User: A tyrosine on a helix, near the strand that begins the chain, marks this site on a bacterial RimJ/RimL family N-acetyltransferase. I have a 64-residue minibinder to set against it.

Target: MIIETERLILRQFTIDDLKALAPILADREVMRFSLNGPYSREKTEQFIRRCLDNYLKRGTGLLALIHKGDDKLIGYCGIVIQEIDGEELPEVGYRLDPSYWGRGLATEAAAAAADYGFYNLGFPCLISIIEEENTASIRVAEKNGFVYGKDAVFMGQVPVRIYSKRLKEPAR

Starting binder: MRLIALDAQIVRRKGRDMFVHNGIKIEVEVLSIEEIDGIPYRRARLGKQIIYYDIEEKRAYRPE

What kind of evidence is there for judging mutations?

Advisor: Every structure and outcome here is a computed prediction, with no experimental confirmation. Each design is compared with the baseline, the best design up to that point.

User: What happens with K25A and E34V, on the binder's fourth and fifth strands?

Advisor: The design underperforms in silico, so both are dropped. Two charges give way to small nonpolar groups, but neither this design nor the starting binder docks convincingly, so contacts cannot explain the difference.

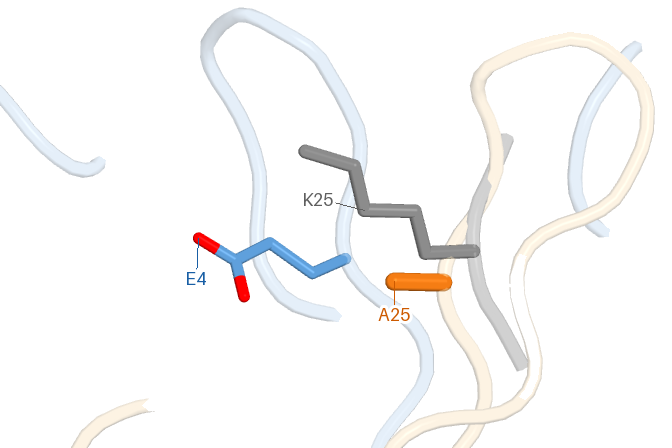
K25A near target Glu4, with the old side chain in gray, the new in orange and target residues in blue. These views use one predicted model apiece and draw its polar contacts as dashes; the text counts only contacts that most of the models share.

User: And R2Q in a loop, with R62K on the eighth strand?

Advisor: Predicted binding is essentially unchanged. One positive charge is removed and another preserved, the binder's placement remains uncertain, and the baseline stays.

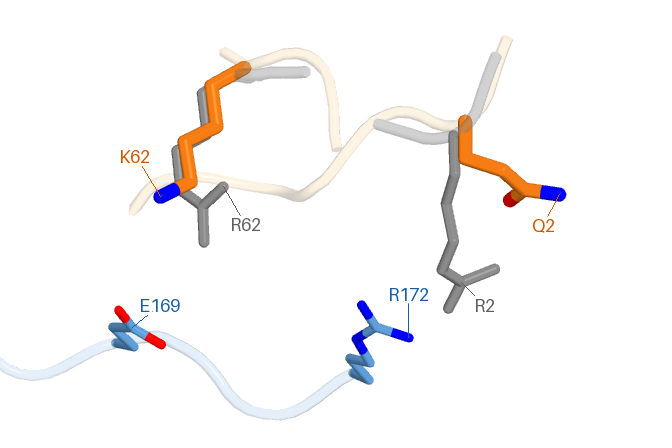
R2Q and R62K with target Glu169 and Arg172.

User: What about Q49V on the seventh strand, with R62D?

Advisor: This pair is predicted to diminish binding and is discarded. It removes an amide and reverses a charge, but without a reliable pose the cause is unclear.

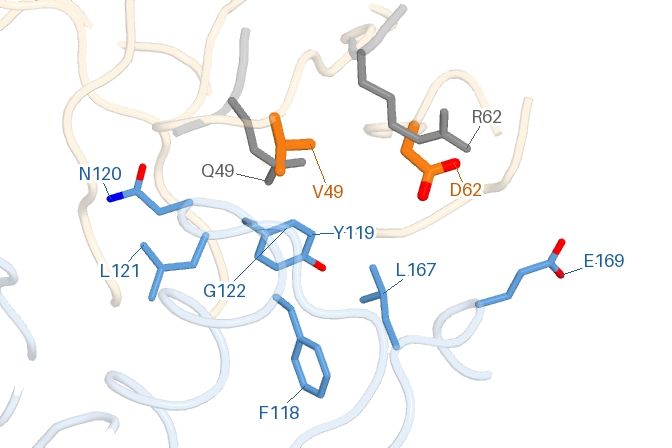
Q49V and R62D with target residues including Tyr119, Asn120 and Glu169.

User: How does D7L, in a loop, fare?

Advisor: It underperforms in silico, so Asp7 stays. Trading the acid for a hydrophobic side chain yields no dependable interface to interpret.

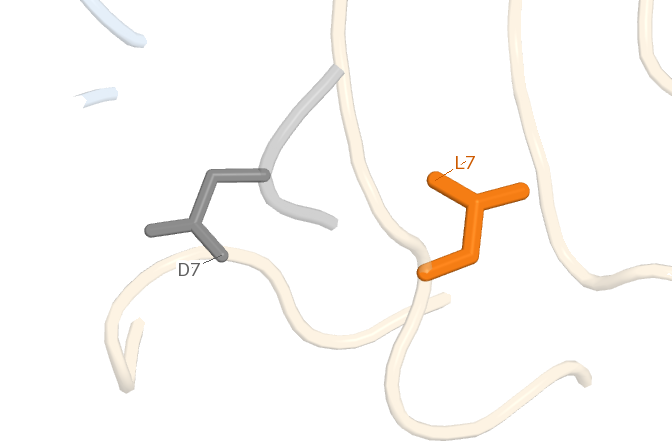
D7L, with the old binder overlaid on the new pose and no target residue close enough to draw.

User: What do M18W on the third strand and L46F on the sixth do?

Advisor: Together they outperform the baseline in silico, and both are carried forward. A credible pose emerges, with binder Trp18 against target Ile2 and binder Phe46 against target Tyr119 and Asn120. The broad rings plausibly cover these surfaces better than methionine and leucine, though their contributions cannot be separated.

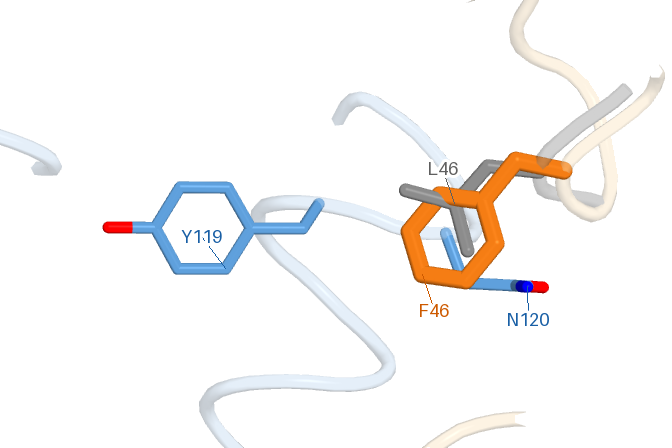
L46F with target Tyr119 and Asn120.

User: On that baseline, what about F19K, on the third strand, with Q49D?

Advisor: They are predicted to destabilize the complex severely, and neither is kept. In the baseline, binder Phe19 rests on target Tyr119 and binder Gln49 on target Gly122. With both replaced, the pose becomes unreliable. Charged groups may suit these contacts poorly, but either mutation could be responsible.

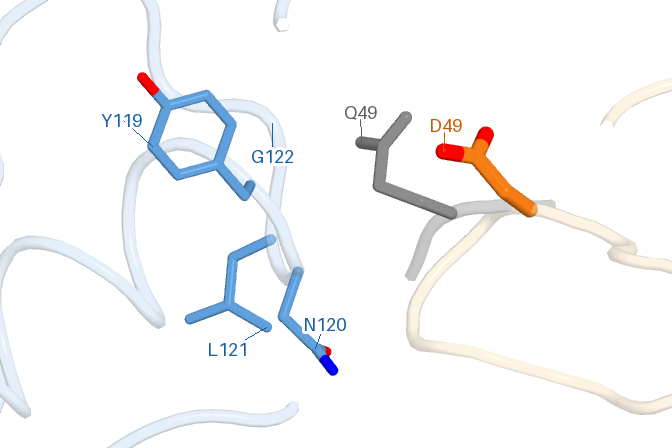
Q49D with target Tyr119, Asn120, Leu121 and Gly122.

User: And V28L, just after the fourth strand?

Advisor: Predicted binding falls sharply, so the valine stays. Binder Val28 has no consistent target contact, yet leucine leaves the docking uncertain. The contacts do not explain this, though the larger side chain might disturb the binder's own shape.

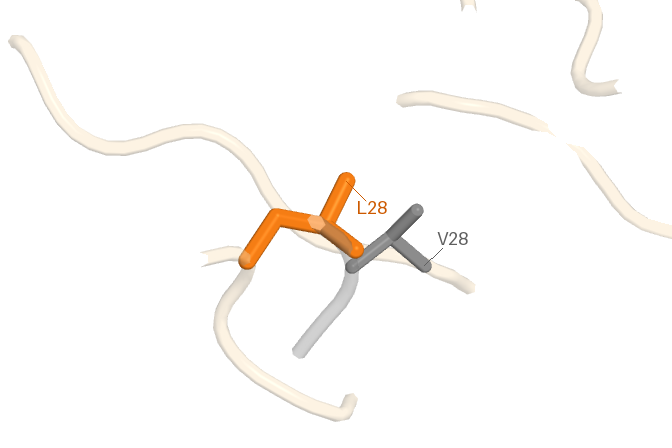
V28L, with no target residue close enough to draw.

User: What about A5S on the first strand, with D7T?

Advisor: The pair is predicted to boost binding and joins the baseline. Binder Ala5 and Asp7 only graze target Pro170 and Tyr119, respectively, and their replacements make no lasting contact.

Elsewhere, binder His21 gains a hydrogen bond to target Tyr119, and binder Glu27 settles against target Ile2. Binder Lys48 loses its packing on target Gly59 and its backbone bond with target Asn120, while binder Gln49 leaves target Gly122. The benefit seems to be an indirect shift in seating, attributable to neither mutation alone.

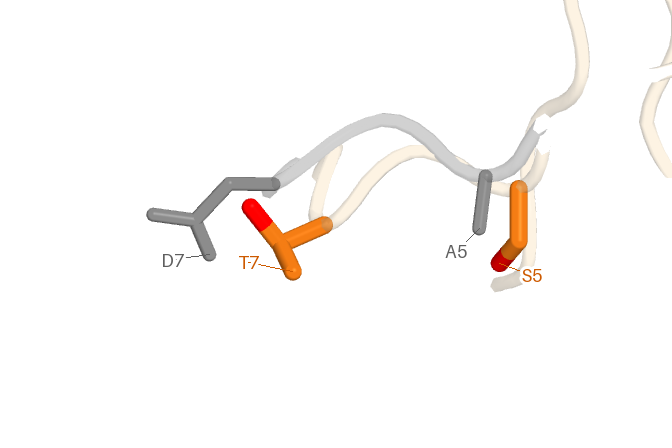
D7T and A5S, with the old binder overlaid on the new pose and no target residue close enough to draw.

User: How does F46H compare?

Advisor: It underperforms badly in silico and is dropped. Binder Phe46 lies against target Tyr119 and Asn120, whereas histidine gives no trustworthy pose. Its smaller, more polar ring probably cannot supply the same packing.

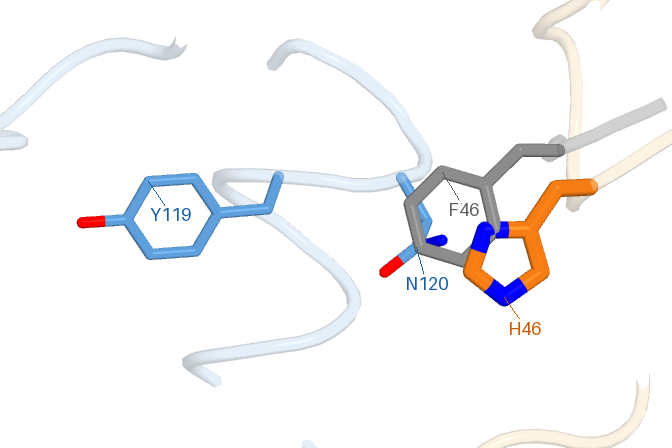
F46H with target Tyr119 and Asn120.

User: What about I24W and E27F, both on the fourth strand?

Advisor: A large loss of binding is predicted, so the baseline stands. Binder Ile24 fits against Ala111, Ala112 and Asp115 on the target helix, while binder Glu27 packs on target Ile2 and hydrogen-bonds to its backbone. With the two aromatics, no dependable pose remains. Tryptophan may crowd the helix, but this design does not isolate it.

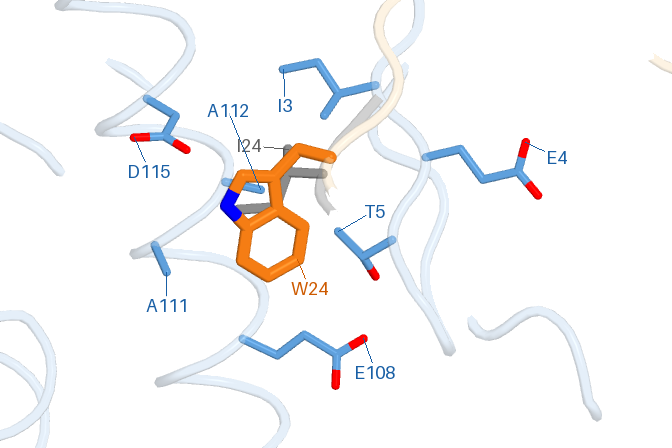
I24W with target residues including Ala111, Ala112 and Asp115.

User: And F19L alone?

Advisor: It is predicted to destabilize the complex greatly, and Phe19 stays. The phenylalanine contacts target Tyr119, but with leucine the docking is no longer credible. Leucine is hydrophobic too, so the ring's size and flat face probably matter.

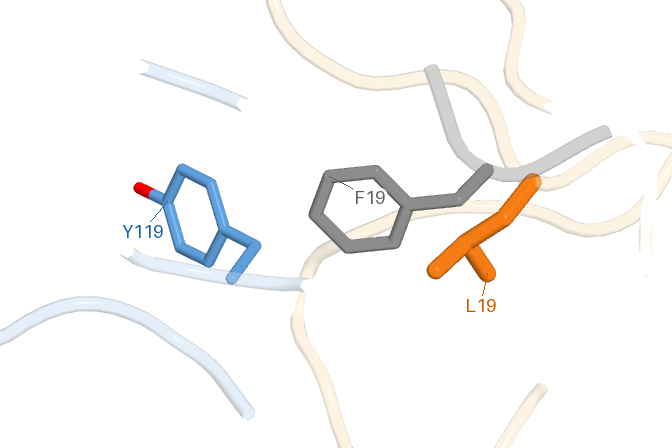
F19L with target Tyr119.

User: What does K25E do?

Advisor: This design underperforms by a wide margin in silico and is discarded. Binder Lys25 pairs backbone to backbone with target Glu4, packs against it and forms a salt bridge with it. Glutamate leaves the pose unresolved, plausibly because repulsion replaces that attraction.

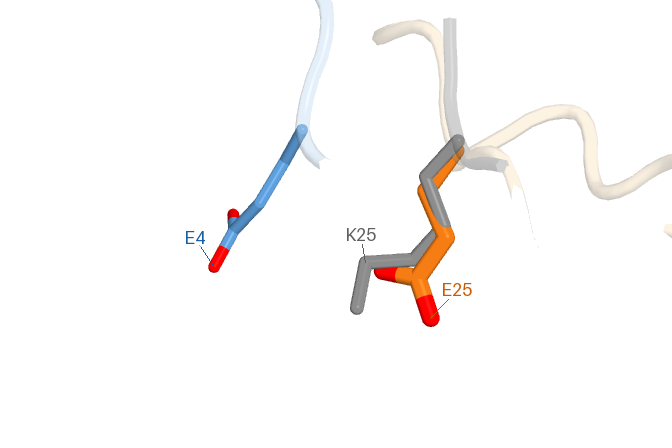
K25E with target Glu4.

User: What about E27Q?

Advisor: It performs on a par with the baseline in silico and is not adopted. Binder Gln27 keeps the backbone pairing and packing with target Ile2 but lacks glutamate's additional hydrogen bond to that backbone. Binder Ile26 also picks up target Met1. The negative charge appears dispensable.

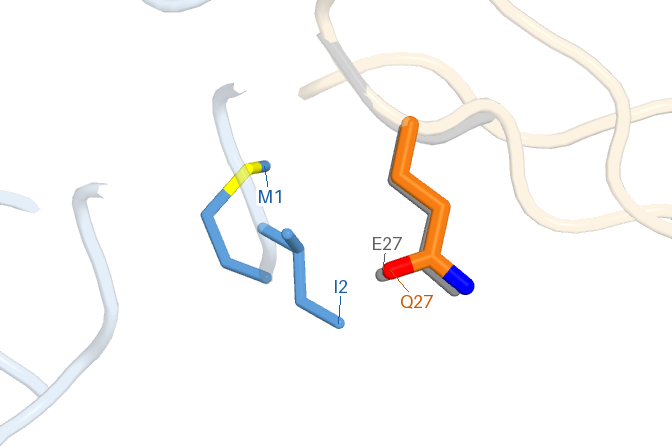
E27Q with target Met1 and Ile2.

User: And E27L?

Advisor: Predicted binding holds level, so Glu27 remains. Leucine also gives up the additional hydrogen bond while preserving the pairing and packing with target Ile2, and binder Ile26 again reaches target Met1. This position seems to work mainly through its backbone and nonpolar carbons.

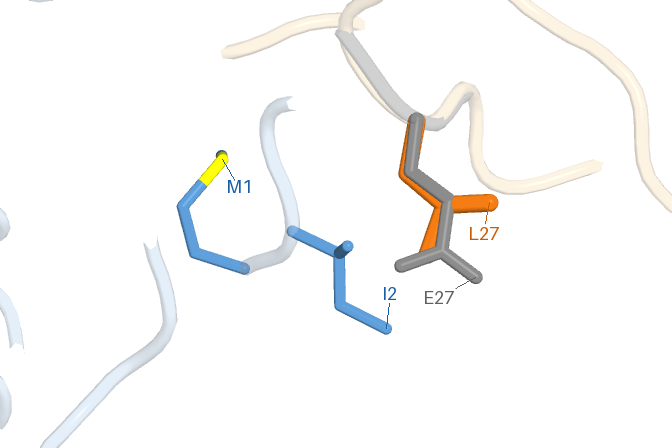
E27L with target Met1 and Ile2.

User: How about K25S with F46M?

Advisor: They are predicted to diminish binding steeply, and both are dropped. The binder loses its defined placement. Serine cannot form the salt bridge to target Glu4, and methionine offers no ring to target Tyr119 and Asn120, so either loss could account for it.

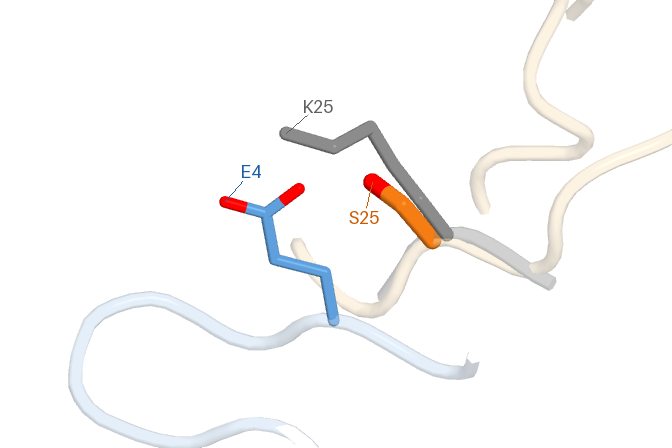
K25S with target Glu4.

User: What about F46Y with K48L, in the following loop?

Advisor: In silico, the pair underperforms heavily and is not kept. In the baseline, binder Phe46 packs on target Tyr119 and Asn120, while binder Lys48 only brushes that asparagine. The mutant has no reliable pose. The added hydroxyl might fit poorly, but the lost lysine could also matter.

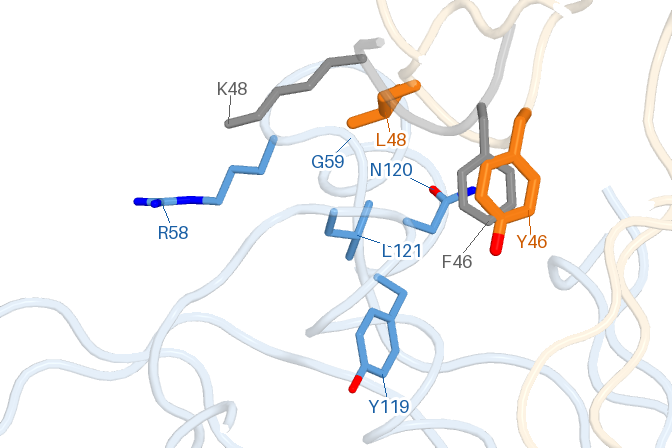
K48L and F46Y with target residues including Arg58, Tyr119 and Asn120.

User: And I26V, on the fourth strand?

Advisor: Marked destabilization of the complex is predicted, so Ile26 stays. It nestles between Ile3 on the target's strand and Asp115 and Asn120 on its helix. Valine, one carbon smaller, gives no convincing pose, suggesting that this space needs filling closely.

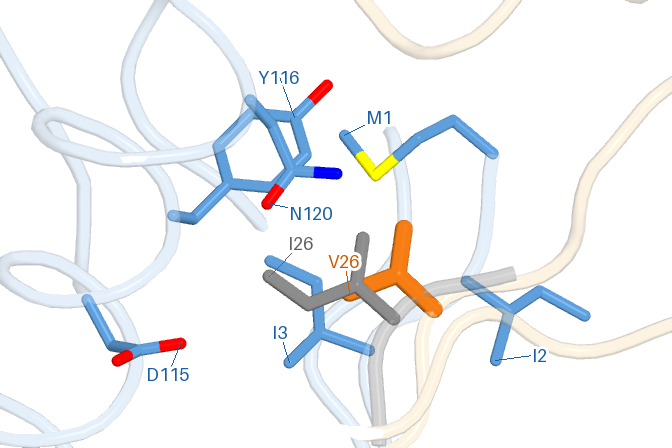
I26V with target residues including Ile3, Asp115 and Asn120.

User: What does Y53S, on the seventh strand, do?

Advisor: It is predicted to boost binding greatly and becomes the baseline. Neither tyrosine nor serine has a persistent target contact here, but binder Ile26 now packs against target Tyr116. Removing the bulky ring may let the binder settle differently, although the contacts do not establish why the gain is so large.

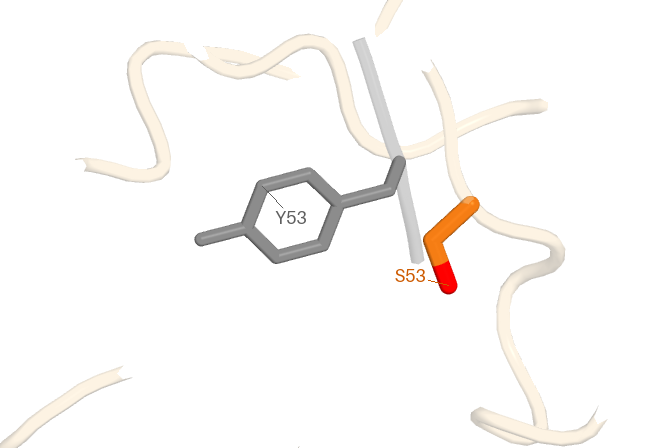
Y53S, with no target residue close enough to draw.

User: What about restoring two starting residues, with S5A and W18M?

Advisor: The design underperforms in silico, so Ser5 and Trp18 stay. Binder position 5 skims target Pro170 either way, while Met18 fails to maintain tryptophan's packing on target Ile2. Binder Lys25 also loses its packing and salt bridge with target Glu4, and binder Gln49 its hydrogen bond to the backbone of target Asn120. The contacts point toward the lost tryptophan, though the mutations are not separated.

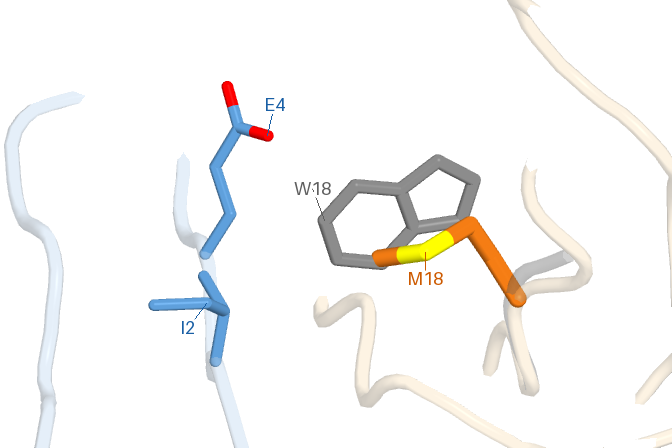
W18M with target Ile2 and Glu4.

User: Which design is best overall?

Advisor: The one carrying A5S, D7T, M18W, L46F and Y53S. It far outperforms the starting binder in silico and has a confidently predicted interface.

Final binder: MRLISLTAQIVRRKGRDWFVHNGIKIEVEVLSIEEIDGIPYRRARFGKQIIYSDIEEKRAYRPE

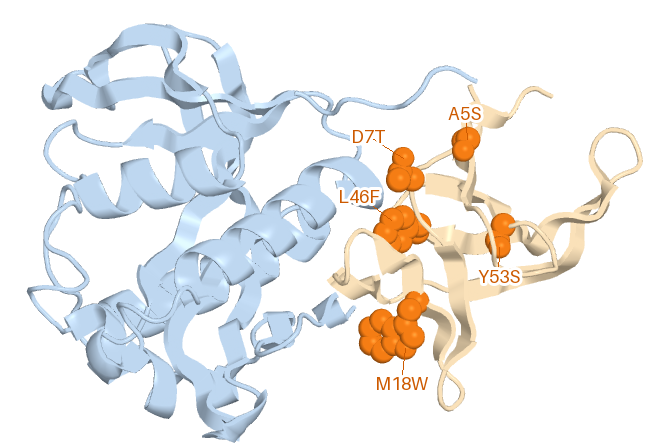
The final complex, with the target in pale blue, the binder in pale orange and side chains that differ from the start as orange spheres.

User: So what does this target want from a binder?

Advisor: The predictions favor a binder strand that pairs with the backbone of target Ile2 and Glu4. Along that strand, they favor positive Lys25 opposite target Glu4, Ile24 against target Ala111, Ala112 and Asp115, and the full bulk of Ile26 against target Ile3, Asp115 and Tyr116. Binder position 27 accepts glutamate, glutamine or leucine, and binder Trp18 covers target Ile2.

Around target Tyr119, they favor phenylalanines at binder positions 19 and 46, supported by Leu6. Binder His21 hydrogen-bonds to target Asp115 and Tyr119, and binder Gln49 to the backbone of target Tyr119 and Asn120. Binder Arg2 remains near the like charge of target Arg172, though replacing it, in a design with no reliable pose, brings no predicted gain.

The predictions argue against an acid at binder position 25, valine at 26, leucine at 19 and histidine at 46. Away from direct contact, they also favor less bulk at two binder positions: valine over leucine at 28, and serine over tyrosine at 53.